The binder covers a largely helical surface of a PhoU domain-containing protein from Amycolatopsis, where aromatic and aliphatic side chains lie beside small residues and a few charged ones. The binder is a 77-residue minibinder that lays two helices across this surface.

Target sequence: TGRFGEMAGLVSSMAEDLGAAVEGPTAEVFHSLARTDERVDALYEELMTLVTGPEWTDGVGPAISVALLARFYERFADQVVSVARRVDFALTGELPESAVRDAPAEL

Starting binder sequence: MTEREKKVIELLLKSFKQFRILEEIAEEIIEYKERGADSPEFEEEAKARAKKALQKLIKLARELEELIEEERRERRQ

Modelled complex:
């Protein structure tokens, strides 16, 4: 579906942002990553609702393929966010905890 | 599962390997600093290894995007 095209574009942009974050982290980059991760999560939920809903008539095999692909994209986005924060902490020794309680969602 | 879907999964699995390498590098840096060590040479080498993994990750993500765009173009025609 067109949703996988959007997911592919989103995770590609997140990979480039991860590279930028490692070279010179800014709050703007981390906010962009968080927003993009939320969009990927939303697309994942839409796909899961579609394949488990009454309008899905393509059978179990295709539903499983969609669910697997969607899960892999969601995992990719989660990993970008997790790695960006982990590497930034490792290199700088600081997290923006004092300004905002800004913990990412747990895996 | 189609051949294209299998290729997408293959690219994503290769990407997860790079994420694992990046996490291992971060853990090495954290452990190094926890032992009280402070070496600019260690940090520069760690950054270089991280950059290589990031470059591979970006390339894999672009291949993934191109693969999906090829499908979209084919369906629109």
């Amino acid at each position: 579906t067109g949703r996988f095209g959007e997911m592919a574009g989103l995770v590609s942009s997140m990979a480039e942002d991860l590279g930028a974050a490692v070279e010179g982290p800014t709050a703007e980059v981390f906010h962009s990553l968080a927003r993009t991760d939320e969009r990927v999560d939303a697309l994942y939920e839409e796909l899961m609702t579609l394949v488990t809903g009454p309008e899905w008539t393509d059978g179990v095999g295709p539903a499983i393929s969609v669910a697997l692909l969607a899960r892999f994209y969601e995992r990719f986005a989660d990993q970008v966010v997790s790695v960006a924060r982990r590497v930034d902490f490792a290199l700088t020794g600081e997290l923006p905890e004092s300004a905002v309680r800004d913990a990412p969602a747990e895996l | 599962m189609t051949e294209r879907e299998k290729k997408v999964i293959e690219l994503l699995l290769k990407s997860f390997k790079q994420f694992r390498i990046l996490e291992e590098i971060a853990e090495e840096i954290i452990e190094y600093k926890e032992r009280g060590a402070d070496s600019p040479e260690f940090e520069e080498e760690a950054k270089a290894r991280a950059k290589k993994a990031l470059q591979k990750l970006i390339k894999l993500a672009r291949e993934l995007e191109e693969l999906i765009e090829e499908e979209r173009r084919e369906r629109r025609q």

All complex structures here are predicted, and every effect on binding is computed from them, not measured.

At the start, binder helix 1 runs along target Leu69, Phe72, Tyr73 and Phe76 and continues to Arg86 and Ala90. Binder helix 2 mainly covers the target stretch from Ala8 to Val22. The starting design serves as the current lead until a variant improves on it.

## Variant 1: position 16

The replacement p.Phe16Glu, in binder helix 1, has a neutral influence on predicted binding. Phenylalanine rests against target Phe72, Arg75 and Phe76, whereas glutamate keeps only Arg75 and forms a salt bridge with it. The charge pair may roughly repay the lost aromatic contacts. The replacement is not kept.

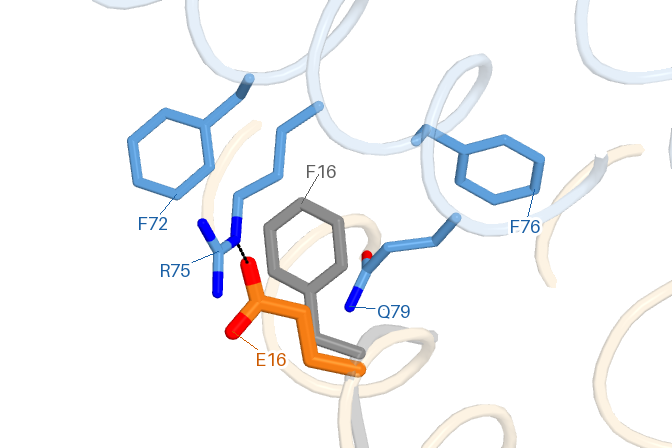
p.Phe16Glu beside target Phe72, Arg75, Phe76 and Gln79, with the old side chain gray, the new one orange and target residues blue. In every panel, a dashed line is a polar contact in that particular model; only those that persist from model to model count as bonds in the text.

## Variant 2: position 19

Once p.Phe19Leu is introduced, the modelled interaction strengthens. From helix 1, leucine reaches the same target residues as phenylalanine: Phe76, Gln79, Val80 and Val83. Elsewhere, binder Leu12 gains target Tyr73 and binder Leu64 gains target Ala8, while binder Leu22 and Glu23 leave target Val83. The smaller side chain may let the helices settle more comfortably. This variant becomes the current lead.

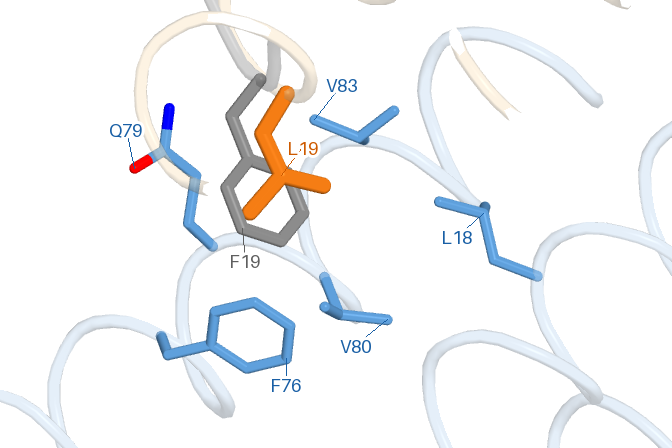
p.Phe19Leu among target Leu18, Phe76, Gln79, Val80 and Val83.

## Variant 3: positions 9 and 54

In mutant p.Ile9Leu + p.Leu54Phe, predicted binding is greatly diminished. On helix 1, binder Leu9 keeps target Phe72 but loses Leu69. On helix 2, binder Phe54 meets target Leu18, Gly19 and Val22, just as leucine does. Binder Met1 also loses target Ser65, and binder Leu12 loses target Phe76. Either the altered branching or the added bulk could disturb the fit, and neither replacement is kept.

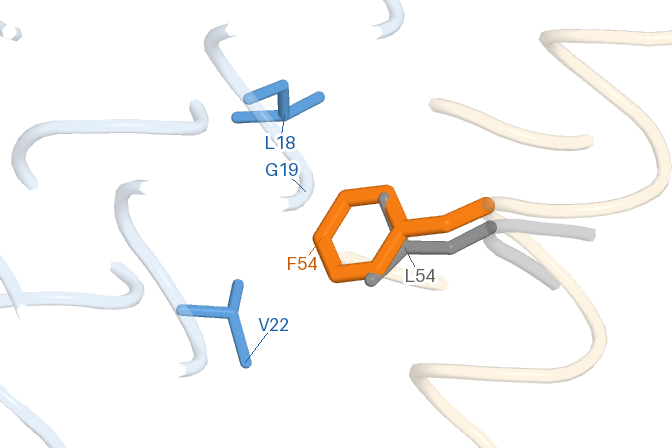
p.Leu54Phe opposite target Leu18, Gly19 and Val22.

## Variant 4: positions 27 and 77

For p.Glu27Met + p.Gln77Arg, the computed result is a loss of binding relative to the current lead. Binder Glu27, in helix 1, forms a salt bridge with target Arg86, which uncharged methionine only grazes. Binder Glu23 takes over the pairing, perhaps less effectively. The binder's terminal position 77 has no lasting target contact with either side chain, so position 27 is the likelier cause, though it is not isolated.

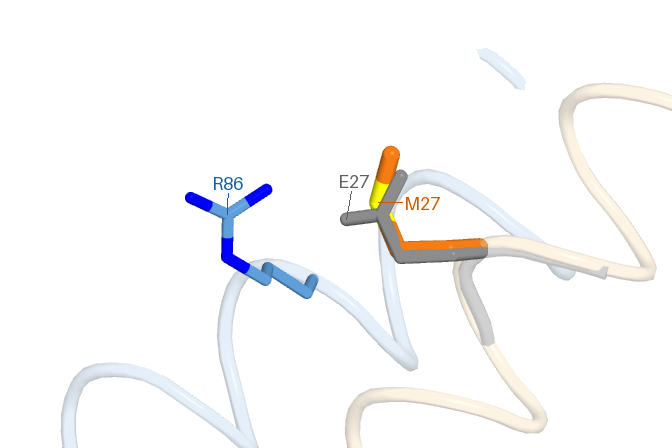
p.Glu27Met next to target Arg86.

## Variant 5: positions 12 and 75

Against the current lead, p.Leu12Val + p.Arg75Lys is predicted to bind worse. Binder Leu12 extends from helix 1 to target Phe72, Tyr73 and Phe76, but the shorter valine reaches only Phe72. Binder Met1 and Leu64 also lose target Ser65 and Ala8, respectively. Binder position 75 holds no stable contact in either form, which suggests that poorer coverage of the aromatic cluster is responsible.

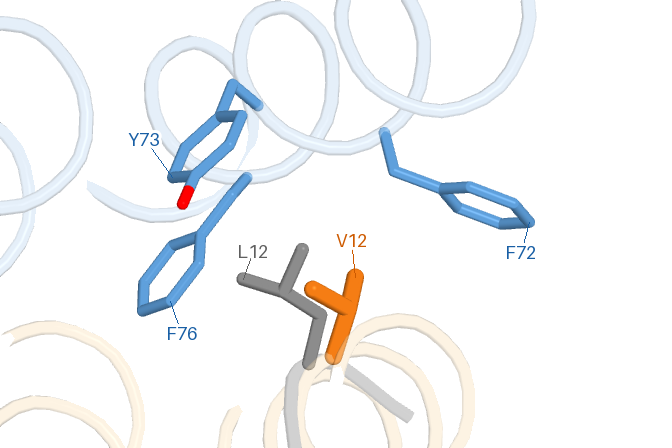
p.Leu12Val facing target Phe72, Tyr73 and Phe76.

## Variant 6: positions 16 and 26

The pair p.Phe16Asn + p.Ala26Ser, both in binder helix 1, disfavors predicted binding. Asparagine gives up target Phe72, Arg75 and Phe76 and merely brushes Gln79, without the salt bridge that glutamate makes here. Serine retains target Arg86 and Val87 but puts a hydroxyl beside a nonpolar side chain. Either change could be costly, and a new hydrogen bond from binder Glu23 to target Gln79 does not rescue the variant.

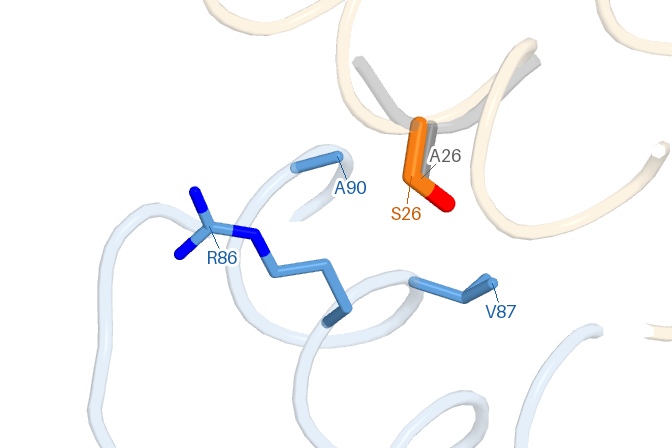
p.Ala26Ser near target Arg86, Val87 and Ala90.

## Variant 7: position 57

With p.Leu57Phe in binder helix 2, the modelled interaction weakens. The ring keeps leucine's contacts with target Ala15 and Phe76 and adds Leu18 and Val80. However, binder Leu19, Ala61 and Leu64 lose target Phe76, Ser12 and Ala8, respectively. The larger residue seems to act as a wedge, touching more of the target at its neighbors' expense.

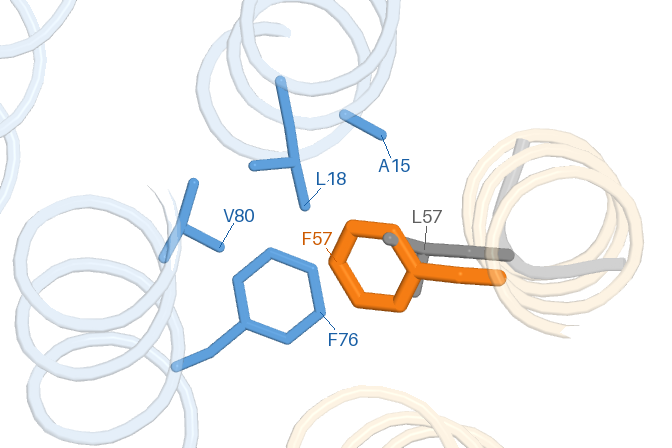
p.Leu57Phe among target Ala15, Leu18, Phe76 and Val80.

## Variant 8: position 30

Mutant p.Ile30Tyr shows diminished predicted binding. Binder Ile30, late in helix 1, lies against target Arg86, Phe89 and Ala90, while tyrosine retains only Phe89. Binder Glu23 gains a salt bridge to target Arg86, and binder Met1 loses target Ser65. A compact aliphatic group probably suits this spot better than a long, flat ring.

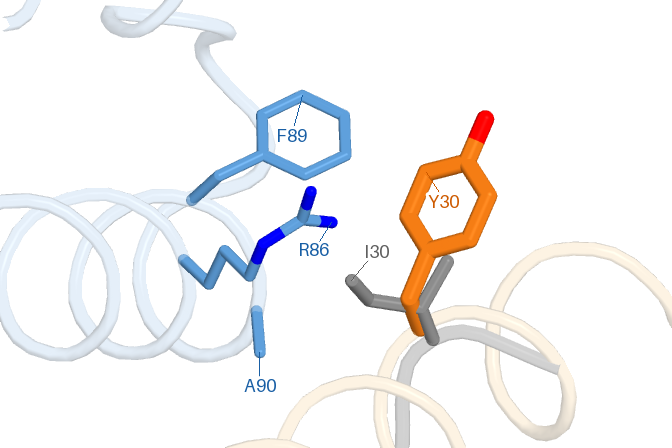
p.Ile30Tyr beside target Arg86, Phe89 and Ala90.

## Variant 9: positions 5 and 27

Binding computed for p.Glu5Gly + p.Glu27Met comes out as a loss relative to the current lead. Glycine removes the side chain that touches target Leu69 and may also loosen the start of binder helix 1. Methionine again surrenders the salt bridge with target Arg86 to binder Glu23, and binder Glu65 loses target Ala8. Both variants carrying Met27 fall behind, but neither tests it alone.

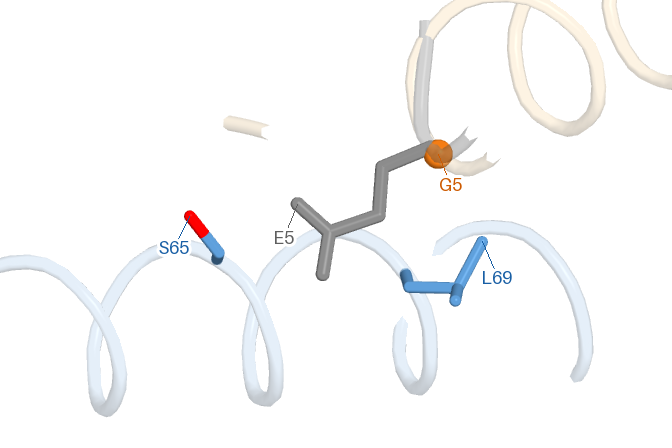
p.Glu5Gly near target Ser65 and Leu69.

## Variant 10: position 8

Compared with the current lead, p.Val8Tyr is judged worse in predicted binding. Binder Val8, early in helix 1, nestles against target Leu69 and Tyr73. Tyrosine keeps only Leu69, and binder Glu5 and Ile9 both lose that same target residue. The large ring plausibly crowds this end of the interface.

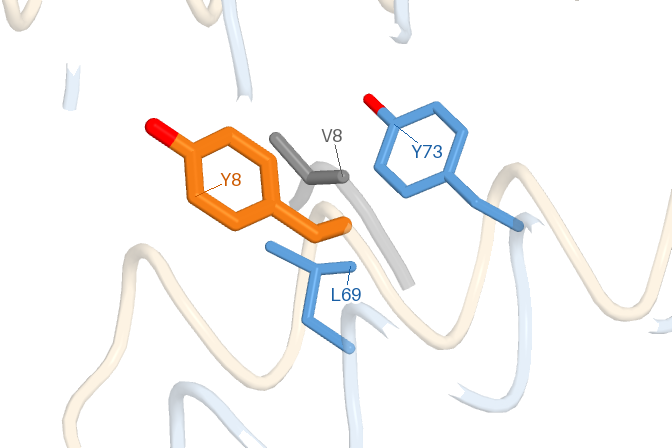
p.Val8Tyr facing target Leu69 and Tyr73.

## Variant 11: position 58

The replacement p.Ile58Met, in binder helix 2, favors predicted binding. Both side chains contact target Ala15 and Glu16, and the new contact appears farther along, between binder Leu64 and target Val11. Flexible, unbranched methionine may let the helix lie closer, although its own contacts do not explain the gain. The current lead now carries Leu19 and Met58.

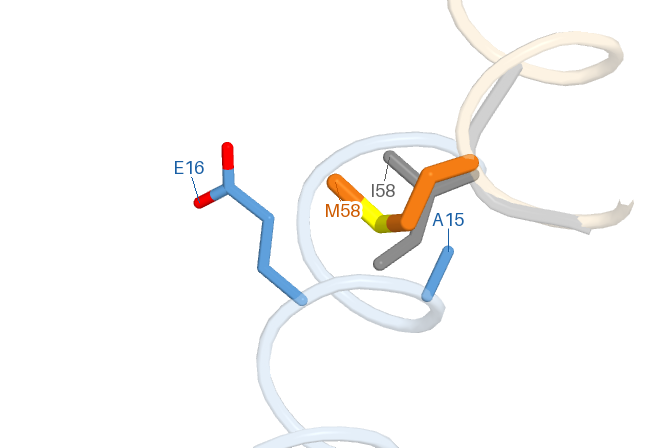
p.Ile58Met opposite target Ala15 and Glu16.

## Variant 12: position 72

Once p.Arg72Glu is introduced, the modelled interaction persists essentially unaltered. Binder Arg72, late in helix 2, has no consistent target partner, and glutamate only skims target Thr1, Gly2 and Gly5. Binder Phe16 also picks up target Gln79. The position seems too peripheral for charge reversal to matter, and the current lead stands.

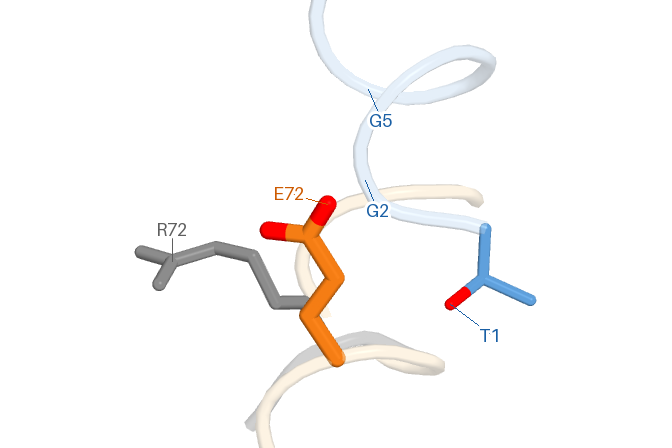
p.Arg72Glu near target Thr1, Gly2 and Gly5.

## Variant 13: position 12

In mutant p.Leu12Ile, predicted binding is sharply diminished. Isoleucine keeps target Phe72 and Tyr73 but, like valine, misses Phe76. Binder Met1, Met58 and Leu64 also lose target Ser65, Glu16 and Val11, respectively. Leucine and isoleucine are the same size, so shape is the likely issue: branching next to the backbone may keep the side chain from spanning the aromatic cluster.

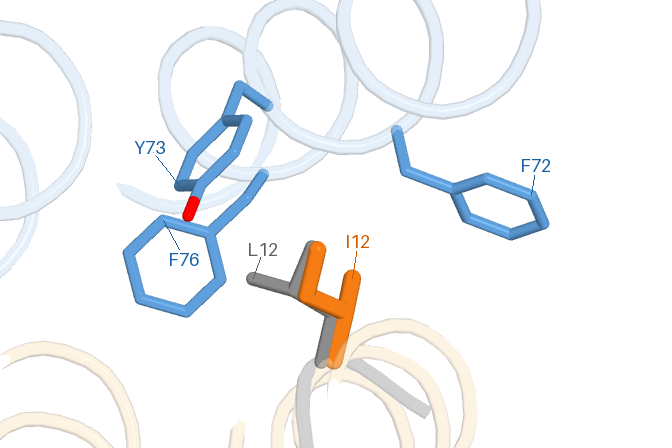
p.Leu12Ile beside target Phe72, Tyr73 and Phe76.

## Variant 14: positions 5 and 47

For p.Glu5Gln + p.Lys47His, computed binding is at parity with the current lead. Glutamine preserves the contact with target Leu69, which suggests that this contact needs no charge. In binder helix 2, histidine replaces an unengaged lysine and forms a hydrogen bond to the target's Glu23. Such bonds compete with water and often add little. Neither replacement is carried forward.

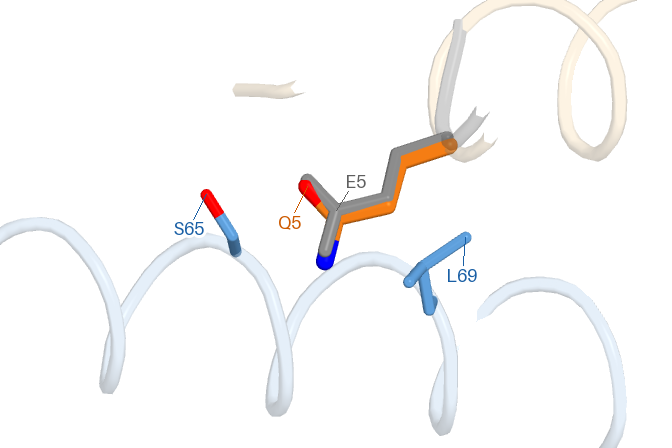
p.Glu5Gln near target Ser65 and Leu69.

## Variant 15: position 19

Set against the current lead, the reversion p.Leu19Phe is predicted to bind far worse. Phenylalanine keeps target Phe76, Gln79 and Val80 and adds Val83, which binder Leu22 and Glu23 also regain. On helix 2, however, binder Leu57 loses target Ala15 and binder Leu64 loses target Val11. In keeping with variant 2, bulk here appears to compromise the seating of the other helix.

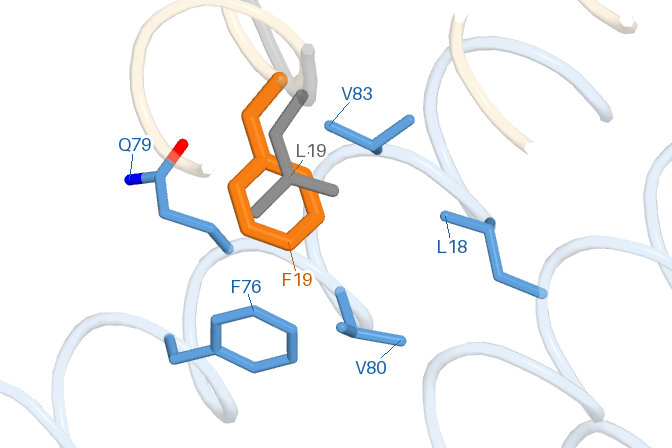
p.Leu19Phe among target Leu18, Phe76, Gln79, Val80 and Val83.

## Variant 16: positions 12 and 34

The pair p.Leu12Phe + p.Glu34Arg, in binder helix 1, favors predicted binding. Phenylalanine holds target Phe72, Tyr73 and Phe76 and also reaches Val11, while binder Met1, Val8 and Leu13 lose target Ser65, Tyr73 and Phe72, respectively. Neither side chain at binder position 34 steadily engages the target. The ring's reach is a plausible explanation, but a longer-range effect of the charge reversal cannot be excluded. Both replacements join the current lead.

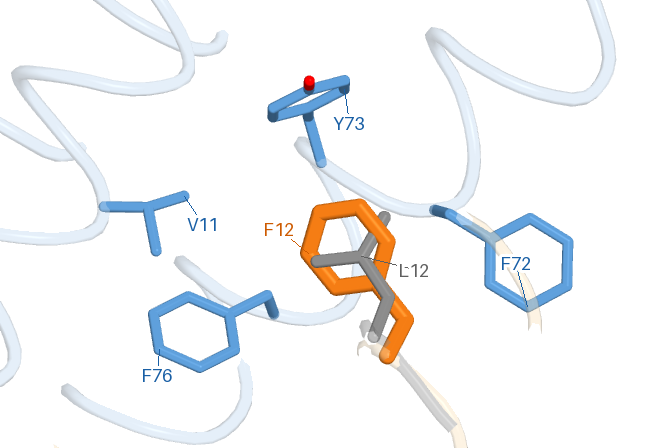
p.Leu12Phe among target Val11, Phe72, Tyr73 and Phe76.

## Variant 17: position 33

With p.Lys33Trp introduced, the modelled interaction weakens greatly. Binder Lys33, near the end of helix 1, donates hydrogen bonds to the backbone of target Ala90 and Leu91. Tryptophan trades these for contact with target Gly93, and binder Phe12 loses target Val11. Free carbonyls at the end of a helix suit a positive amine, so losing that cap probably accounts for much of the drop.

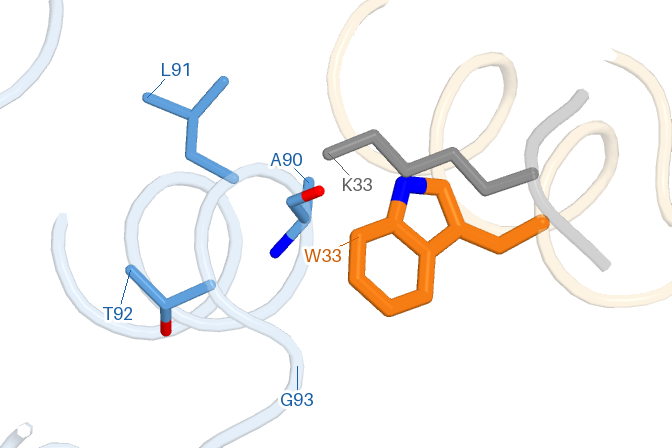
p.Lys33Trp beside target Ala90, Leu91, Thr92 and Gly93.

## Variant 18: position 62

In mutant p.Arg62Lys, predicted binding is preserved. Binder Arg62, in helix 2, forms a salt bridge with target Glu16 in the starting design but has no persistent target contact in the current lead. Lysine has none either and carries the same charge, which fits the neutral result. The replacement is not kept.

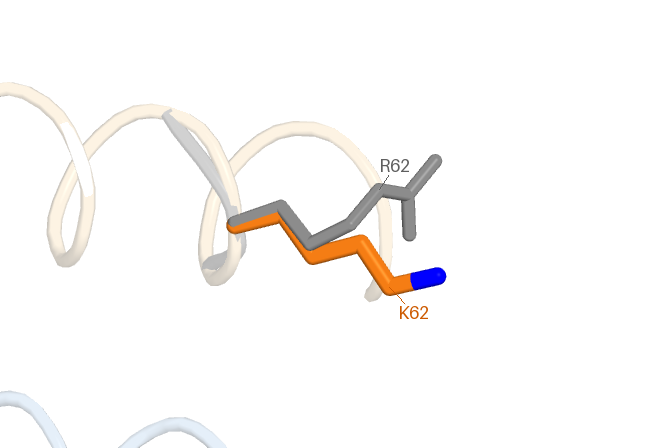
p.Arg62Lys, with no target residue near enough to be drawn.

## The resulting design

The best design overall is variant 16, which carries p.Leu12Phe + p.Phe19Leu + p.Glu34Arg + p.Ile58Met. It is predicted to bind far better than the starting design, and its interface is modelled with confidence.

Final binder sequence: MTEREKKVIELFLKSFKQLRILEEIAEEIIEYKRRGADSPEFEEEAKARAKKALQKLMKLARELEELIEEERRERRQ

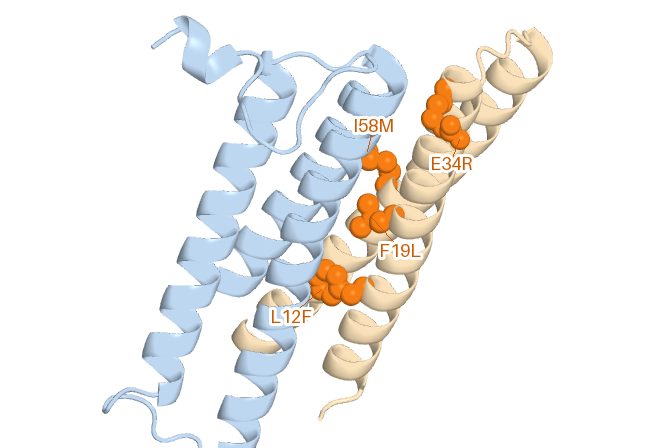
The whole final complex, with the target pale blue, the binder pale orange and side chains that differ from the start as orange spheres.

## What this target wants from a binder

The predictions favor a closely fitted nonpolar core over target Phe72, Tyr73 and Phe76. Binder position 12 does best with a side chain that spans this cluster, either leucine or, in the best design and alongside Arg34, phenylalanine. Variants with valine or isoleucine there fare worse. Leucine is preferred to phenylalanine at binder positions 19 and 57, and methionine to isoleucine at 58. Binder position 16 accepts phenylalanine or a glutamate paired with target Arg75.

Toward the ends of the interface, the predictions favor compact aliphatic residues at binder positions 8 and 30, and a lysine at 33 to cap the target backbone at Ala90 and Leu91. Keeping binder Glu27 opposite target Arg86 also looks favorable, as does keeping binder Ile9, Ala26 and Leu54, though this evidence comes only from paired replacements. The changes tried at binder positions 62 and 72 make little difference.

The main things to avoid are large rings at binder positions 8, 19, 30, 33 and 57. A side chain that touches more of the target can still lower predicted binding, apparently by displacing its neighbors, so the favored designs are those that keep both helices seated together.